Target, a bacterial DUF4157 domain-containing protein: MTLRNAGKYLWALPNTLLGLCFVPPALLSGGKVEQVQGVLEVHGPAINRLLKGVPLVGGASAMTIGHVVIGRDAETLKRCREHEQVHVRQYEKWGPLFIPAYFLSSAAQWAKGGDAYSDNRFEREATRKSQT

Starting minibinder: MSEKEERKENLKIVLEFLENEEKNADKAFADFVEEYKNSKDKDPEGFKAMSAFYAFQSYLVDKAKKIVRELIKQ

Here is the predicted structure of the unmutated complex.
Amino acid sequence: MTLRNAGKYLWALPNTLLGLCFVPPALLSGGKVEQVQGVLEVHGPAINRLLKGVPLVGGASAMTIGHVVIGRDAETLKRCREHEQVHVRQYEKWGPLFIPAYFLSSAAQWAKGGDAYSDNRFEREATRKSQT
Amino acid sequence: MSEKEERKENLKIVLEFLENEEKNADKAFADFVEEYKNSKDKDPEGFKAMSAFYAFQSYLVDKAKKIVRELIKQ
């Protein structure tokens, strides 16, 4: 493993700690957690409200932050699991830079007349790879 | 199961997750140290930065584990 590759495996952890900030409101609102394939999946009424407020058509169904995935409910988390696992690998690769890179990709697509979400390179990758 | 017991079970899952994250981070850093020792062109400033980054993250994970353990006891 190269020096850069070892650094990549450490990169996801700051975002994972950020993602864990969603656990208290999830559990206090009556939600639950589950560990699946090294990822902590989190849902609950407070999380459902947060995701519905995301500025997308109909809000977001799930969101990945490091090794934490938040979702509207358990069924939605199961449905989105493969897609969100691709985002987990993206966080491991990009570390703290993933969130800036994601928004830069969305901004570039918007500036070119594309869709900020569906044309985003990270979303396209997640869609392609979630079919395997 | 009561709401208190459900909360405890969820908190135990979070603690297990944190323990797994800690193990994976410790392994990754150990591999990083070994790669640095064997590298042809050493970067001592980069090594110092990564070591400080790892140390701070380990501190935060340790604090998170302690908080979760205390919550489980309630």
């Amino acid at each position: 493993m190269t020096l850069r590759n070892a650094g990549k495996y450490l990169w996801a952890l700051p975002n994972t700690l950020l993602g864990l900030c969603f656990v208290p409101p999830a559990l206090l609102s009556g939600g639950k957690v589950e560990q699946v394939q090294g990822v902590l999946e989190v849902h609950g009424p407070a999380i459902n409200r947060l995701l519905k407020g995301v500025p997308l058509v109909g809000g977001a169904s799930a969101m990945t932050i490091g090794h934490v995935v938040i979702g509207r409910d358990a069924e939605t988390l199961k449905r989105c699991r493969e897609h969100e696992q691709v985002h987990v690998r993206q966080y491991e690769k990009w570390g703290p830079l993933f969130i800036p890179a994601y928004f830069l990709s969305s901004a570039a697509q918007w500036a070119k007349g594309g869709d900020a979400y569906s044309d985003n390179r990270f979303e396209r990758e997640a869609t392609r790879k979630s079919q395997t | 199961m009561s709401e208190k017991e459900e909360r405890k079970e969820n908190l135990k899952i979070v603690l297990e997750f944190l323990e797994n994250e800690e193990k994976n981070a410790d392994k990754a850093f150990a591999d990083f140290v070994e790669e640095y020792k064997n590298s042809k062109d050493k970067d001592p400033e980069g090594f110092k930065a990564m070591s400080a980054f790892y140390a701070f993250q380990s501190y935060l994970v340790d604090k998170a584990k302690k908080i979760v353990r205390e919550l489980i006891k309630q």

Every structure and binding outcome described here was predicted by computation, and none was measured in an experiment.

## Design 1: F17H + V61L

With the binder swaps F17H + V61L, predicted binding was far weaker than for the starting design. The binder's F17, on its first helix, had rested among target residues T16, L20, Q35, V39, L40, H67 and V68, while V61, on its second helix, had only grazed the target's L13 and L17. The new sequence could not be placed on the target with confidence. Histidine is smaller and more polar than phenylalanine and may have suited that largely hydrophobic pocket poorly, although the effects of the two swaps could not be separated. The starting sequence remained the working design.

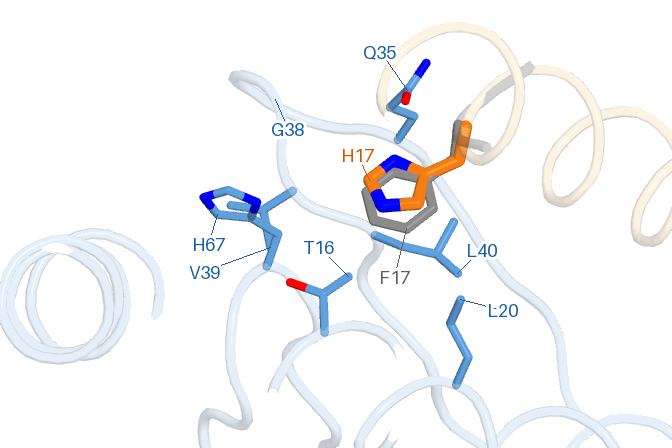
F17H beside target residues T16, L20, Q35, V39, L40 and H67, with the old side chain in gray, the new one in orange and the target's residues in blue. Throughout, dashed lines are the polar contacts of just the one model drawn; a bond that most other predictions lack is treated as absent in the text.

## Design 2: F17L

F17L on its own sent computed binding sharply down. Again no reliable bound arrangement emerged to compare with the contacts of the binder's F17. Leucine is hydrophobic too, so the result suggested that the pocket also cared about shape: a short, branched side chain may not reach the surfaces that a flat ring covers. F17 was kept.

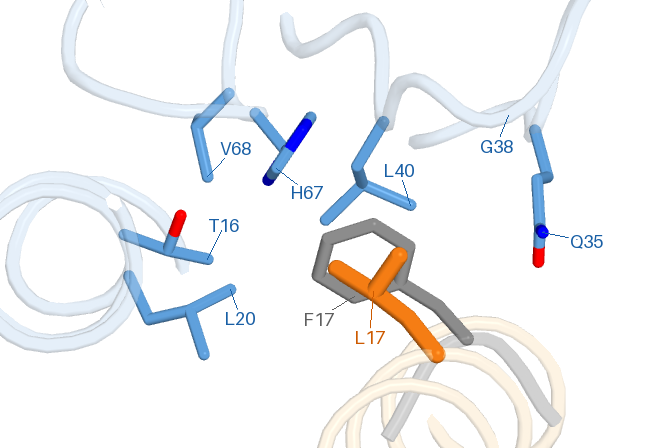
F17L with target residues T16, L20, Q35, L40, H67 and V68.

## Design 3: I13V

The swap I13V left predicted binding about the same. On the binder's first helix, valine lay against the target's V33 and E34 just as isoleucine had. The extra carbon of isoleucine apparently added little there, and the working design stayed as it was.

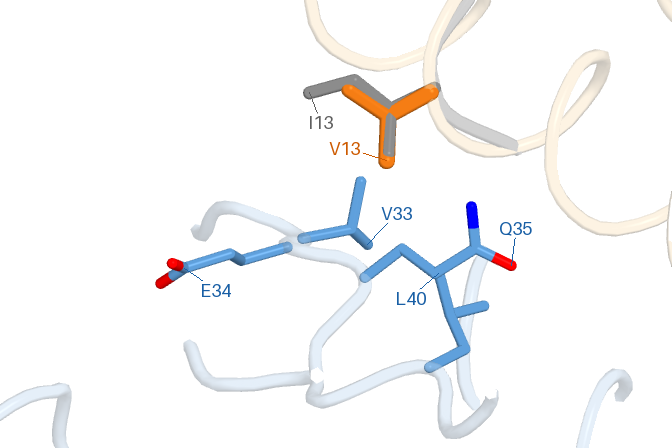
I13V near target residues V33, E34, Q35 and L40.

## Design 4: N24A + Q57M

N24A + Q57M outperformed the working design in silico by a wide margin. The binder's N24, on the first helix, had made no consistent contact, whereas A24 settled against the target's Y9. On the second helix, M57 met the same target residues as Q57, namely L13 and P14. The target's L10 also changed partners, gaining the binder's Y54 and losing its M50.

Both swaps removed a polar amide from beside a hydrophobic target helix. Alanine favors helices and allows a close approach, while methionine offers a flexible, nonpolar chain of roughly glutamine's length. Either or both could have produced the gain, and both were carried into the new working design.

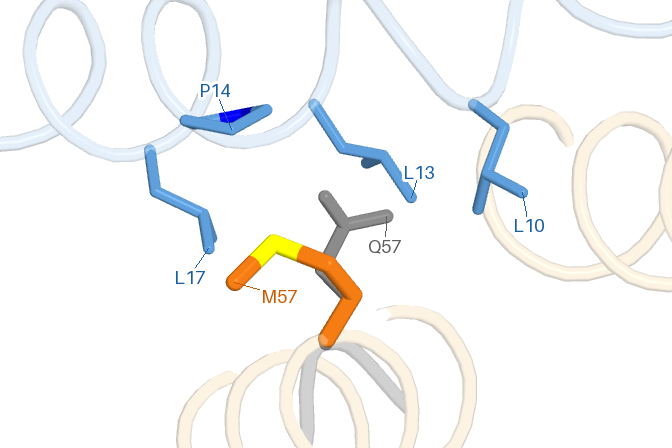
Q57M against target residues L10, L13, P14 and L17.

## Design 5: F17Y

Predicted binding became much weaker with F17Y. Where the binder's F17 had been seated in its pocket, the tyrosine version yielded no trustworthy model of the complex. Tyrosine adds only a hydroxyl, which needs room and, if buried, a hydrogen-bonding partner. This particular design may have provided neither, but there were no contacts to test that idea. The swap was dropped.

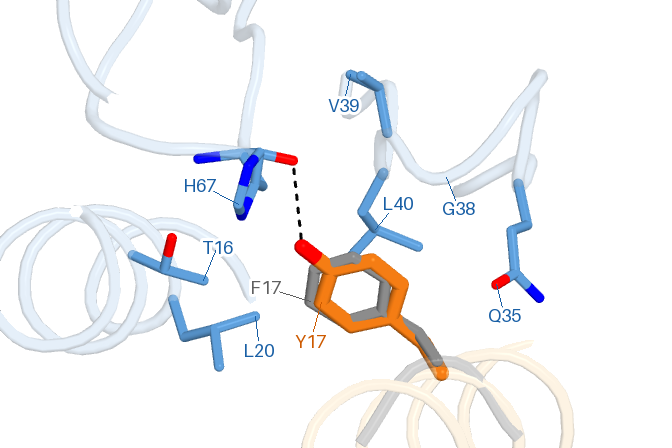
F17Y among target residues T16, L20, Q35, G38, V39, L40 and H67.

## Design 6: D31E

D31E made no appreciable difference to computed binding. Aspartate and glutamate at this position on the binder's first helix each only brushed the target's A6. Lengthening an acidic side chain at the rim evidently found it no new partner, and D31 stayed.

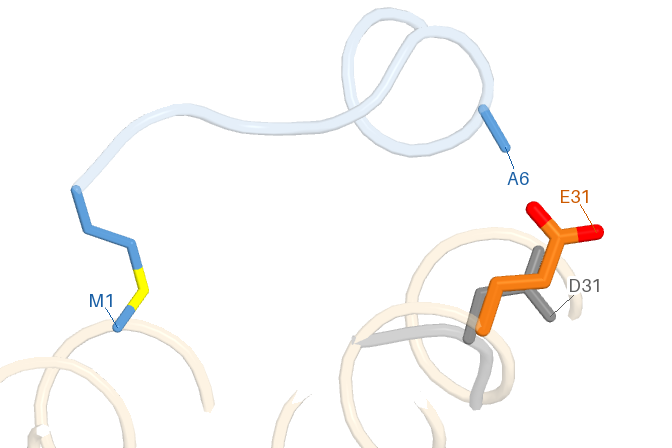
D31E near target residues M1 and A6.

## Design 7: N20F

With N20F, predicted binding was stronger. The binder's N20 had formed a hydrogen bond with the target's Q35, and F20 instead lay against the target's M1 and Y9. Contacts shifted along the first helix as well: the binder's E21 reached target L13, and its A24 reached target M1 and A6. In exchange, binder E21 lost its hydrogen bond to target H67, binder I13 left target E34, and binder F17 left target V68.

Covering methionine and tyrosine with a nonpolar side chain seemed to be worth more than the lost hydrogen bonds, which at an exposed site must compete with water. N20F joined the working design.

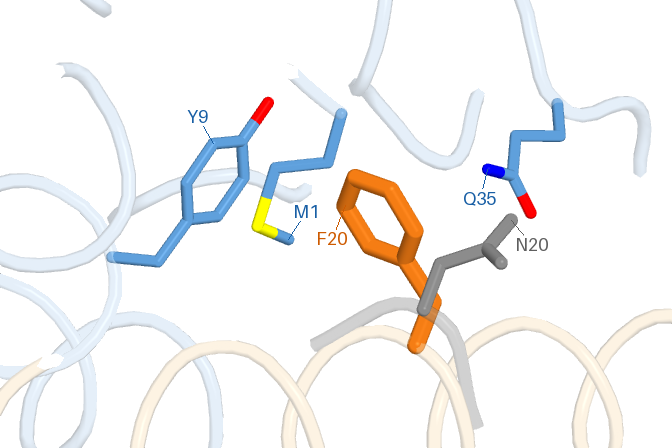
N20F with target residues M1, Y9 and Q35.

## Design 8: F17M + F29I

The pair F17M + F29I performed on a par with the working design in silico. The binder's M17 retained only L40 and H67 of the target residues around F17, and I29 lost the faint touch that F29 had made with target L10. Binder E21 gained target Y9, while binder A24 lost target M1 and Y9 and binder A25 lost target L10.

These thinner contacts did not explain the unchanged result. Possibly a flexible methionine could adapt to the pocket, or the earlier gains had made the binder less reliant on it. Neither swap was adopted.

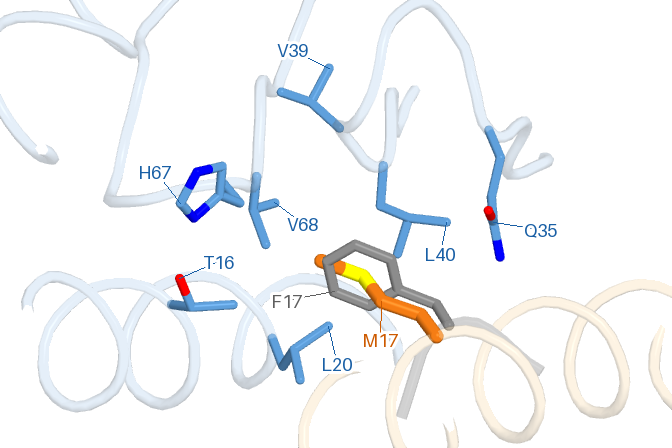
F17M amid target residues T16, L20, Q35, V39, L40, H67 and V68.

## Design 9: D41E

Computed binding held steady with D41E. This residue sat in the loop between the binder's helices, and neither version engaged the target. The binder's A25 lost its contact with target L10 at no evident cost. The working design was unchanged.

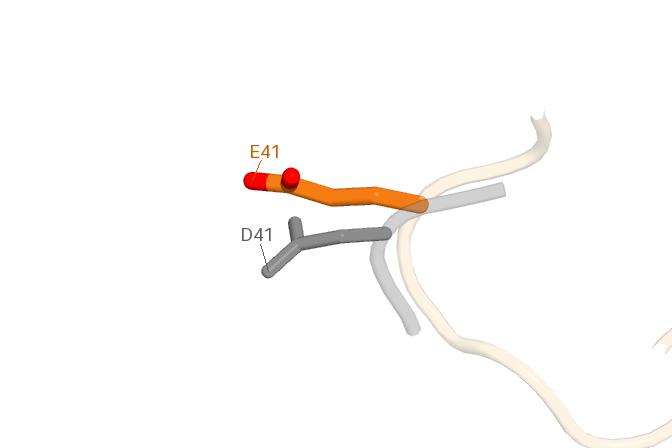
D41E, with no target residue close enough to be drawn.

## Design 10: I13V

Tried on the updated working design, I13V again had no clear effect on predicted binding. The binder's I13 now touched only target V33, and valine touched both V33 and E34. Regaining a contact was thus not enough to make a better design, and I13 was retained.

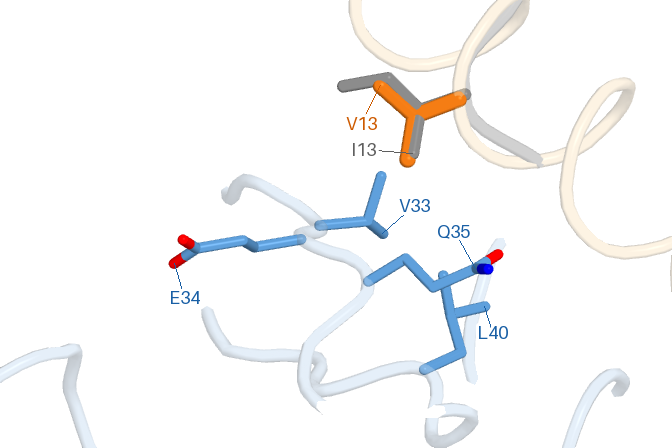
I13V beside target residues V33, E34, Q35 and L40.

## Design 11: K48R

K48R neither outperformed nor underperformed the working design in silico. Both lysine and arginine stayed clear of the target at this spot on the binder's second helix. The swap preserved the positive charge and presumably changed little that the target could sense, so K48 remained.

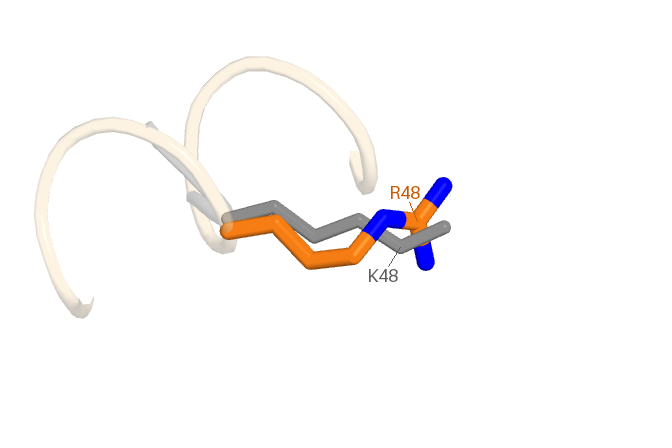
K48R, with no target residue near enough to be shown.

## Design 12: E21N

Computed binding went up with E21N. The binder's residue 21 lay against target L13 both before and after, so the contacts did not account for the gain. One plausible reading is that glutamate, without its earlier hydrogen bond to target H67, left an unpaired charge beside a hydrophobic surface, where a shorter, neutral asparagine was easier to accommodate. E21N became part of the working design.

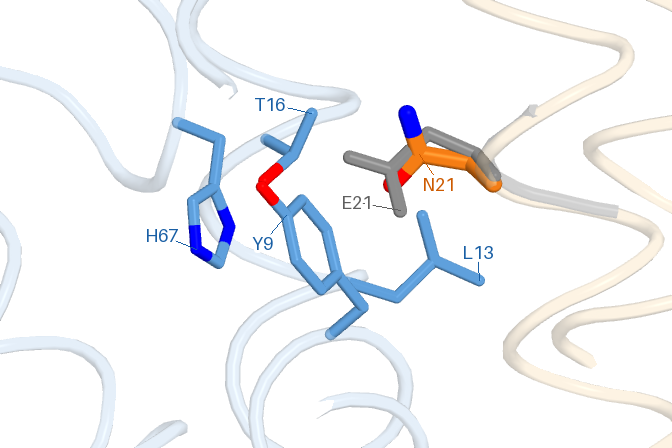
E21N with target residues Y9, L13, T16 and H67.

## Design 13: F20W + F53L

F20W + F53L underperformed the working design in silico. The binder's W20 kept the contacts of F20 with target M1 and Y9. On the second helix, however, F53 had covered target L10, W11 and P14, and L53 held on to none of them. New contacts from binder F17 to target V68 and from binder M57 to target L17 did not compensate.

Aromatic rings sit well against tryptophan and proline, which made the loss of F53 the likelier cause, though the bulk of W20 could also have contributed. Both swaps were discarded.

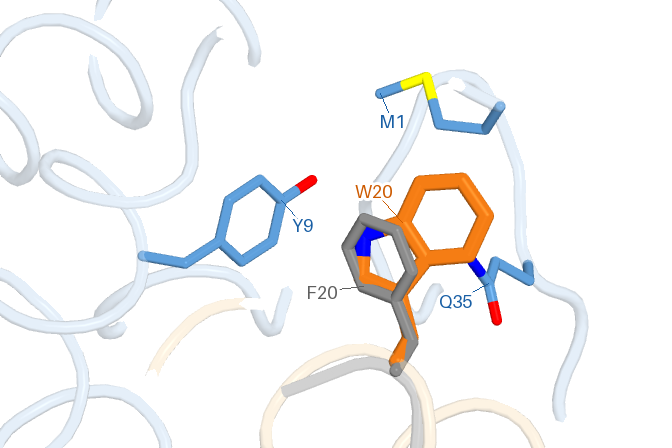
F20W near target residues M1, Y9 and Q35.

## Design 14: F17Y

This time, F17Y left predicted binding essentially level. The binder's Y17 gave up the packing of F17 against target T16, L20 and H67, but lay against Q35, G38, V39 and L40 and formed hydrogen bonds to the target's backbone at G38 and H67. Those bonds may have offset the cost of burying a hydroxyl.

The contrast with design 5 showed that a swap's effect can depend on the rest of the binder, which had since acquired N20F and E21N. With no advantage for tyrosine, F17 stayed.

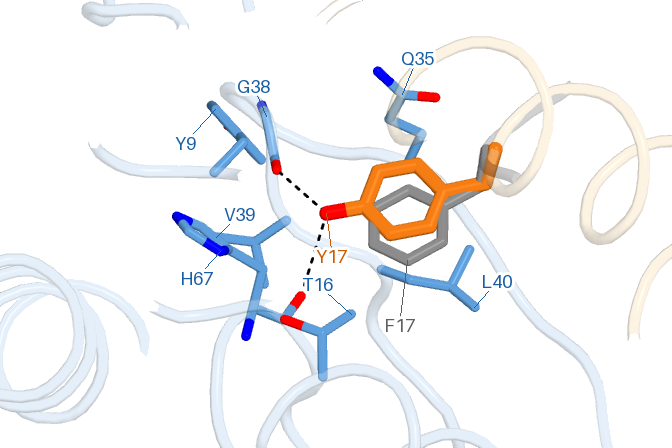
F17Y with target residues Q35, G38, V39, L40 and H67.

## Design 15: F17L + A28E

Computed binding fell steeply with F17L + A28E. The binder's L17 kept target Q35, V39 and L40 but lost T16, L20 and H67. Binder A28 had nestled against target A6 and L10, whereas E28 met G7 and Y9 and formed hydrogen bonds to the backbone of target K8, Y9 and L10. The whole binder shifted: its F20 lost target M1, its N21 lost target L13 and its A24 lost target A6, while its M50 picked up that A6.

A long, charged side chain in a snug hydrophobic site may have pushed the binder out of position. However, F17L had been very damaging alone in design 2, so A28E could not be singled out. Neither swap was kept.

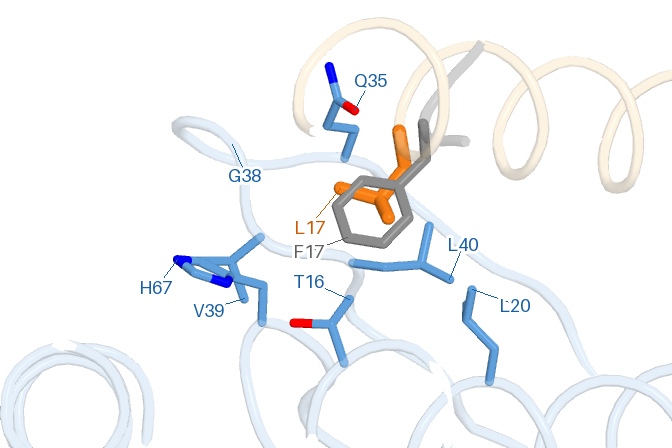
F17L among target residues T16, L20, Q35, V39, L40 and H67.

## Design 16: F20L

Predicted binding was comparable after F20L. Leucine met the target's M1 and Y9 as phenylalanine had. Elsewhere, binder I13 regained target E34, binder F17 traded target Q35 for V68, and binder F53 lost target W11. Position 20 therefore appeared to need nonpolar bulk more than an aromatic ring as such. The working design kept F20.

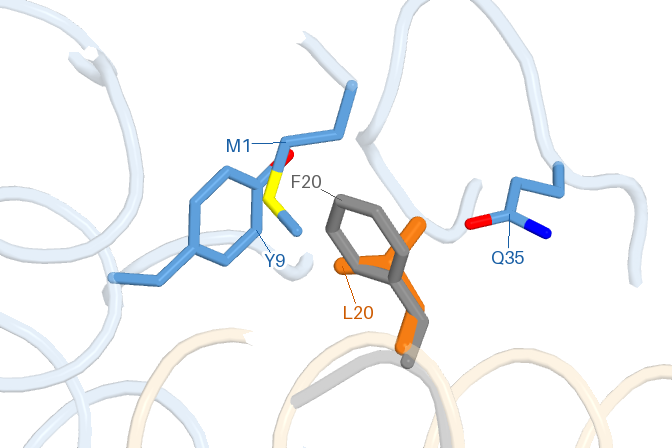
F20L beside target residues M1, Y9 and Q35.

## Design 17: A28V

A28V moved computed binding neither up nor down to any real degree. Valine preserved alanine's contacts with target A6 and L10. Binder K27 gained target T2, while binder A24 lost target Y9 and binder F53 lost target W11. The site seemed to have room for a slightly larger nonpolar residue without rewarding it, and A28 was left in place.

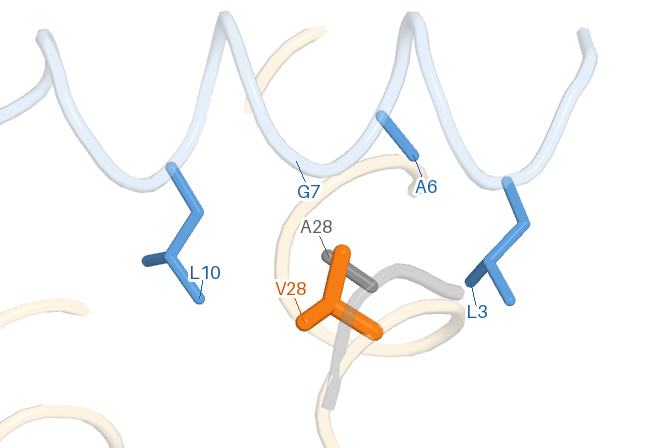
A28V against target residues L3, A6, G7 and L10.

## Design 18: V14F

V14F roughly matched the working design in silico. The binder's V14 had touched target V33, and the longer phenylalanine reached target L20, V23 and P24 instead. Meanwhile binder F17 lost target T16 and binder F53 lost target W11. The new hydrophobic contacts may simply have balanced the lost ones, and the swap was not taken forward.

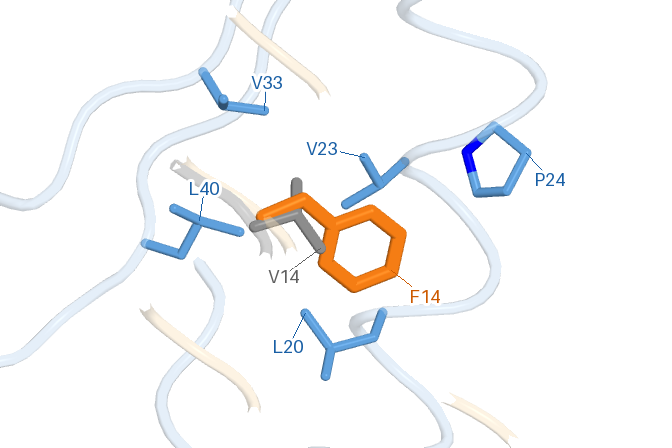
V14F with target residues L20, V23, P24, V33 and L40.

## The final design

The best design overall came from design 12 and carried N20F + E21N + N24A + Q57M. Its predicted binding was far stronger than that of the starting design, and its interface was modelled with confidence.

Final sequence: MSEKEERKENLKIVLEFLEFNEKAADKAFADFVEEYKNSKDKDPEGFKAMSAFYAFMSYLVDKAKKIVRELIKQ

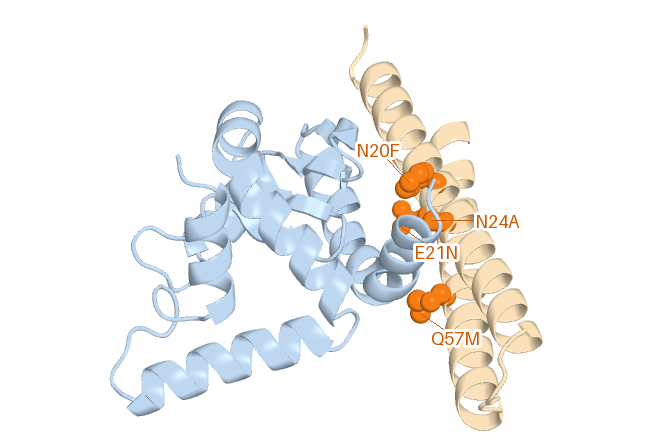
The whole final complex, with the target in pale blue, the binder in pale orange and the side chains that differ from the start as orange spheres.

## What the predictions favor

The predictions favored a mostly hydrophobic binder face spread over both helices. Binder F17 anchored it in the pocket around target L20, V39, L40 and H67. Phenylalanine was the dependable choice there, as tyrosine and methionine were tolerated only in later designs. Nearby, binder N10 formed a hydrogen bond to the backbone of target V33, and binder E6 made a salt bridge with target K32, though neither binder residue was varied.

Along the first helix, the preferred residues were phenylalanine or leucine at 20 to cover target M1 and Y9, neutral asparagine at 21 beside target L13, and small nonpolar side chains at 24 and 28 facing target A6, Y9 and L10. On the second helix, the favored design set aromatic F53 and nonpolar M57 against the target's L10, W11, L13 and P14, although the benefit of M57 was seen only together with A24.

The predictions argued most clearly against leucine at binder position 17. Histidine at 17, glutamate at 28 and leucine at 53 also looked risky, but each was tested only alongside another swap. Conservative swaps at binder positions 13, 31, 41 and 48 offered no predicted gain. Every gain came in a design that made the face toward the target's N-terminal helices less polar.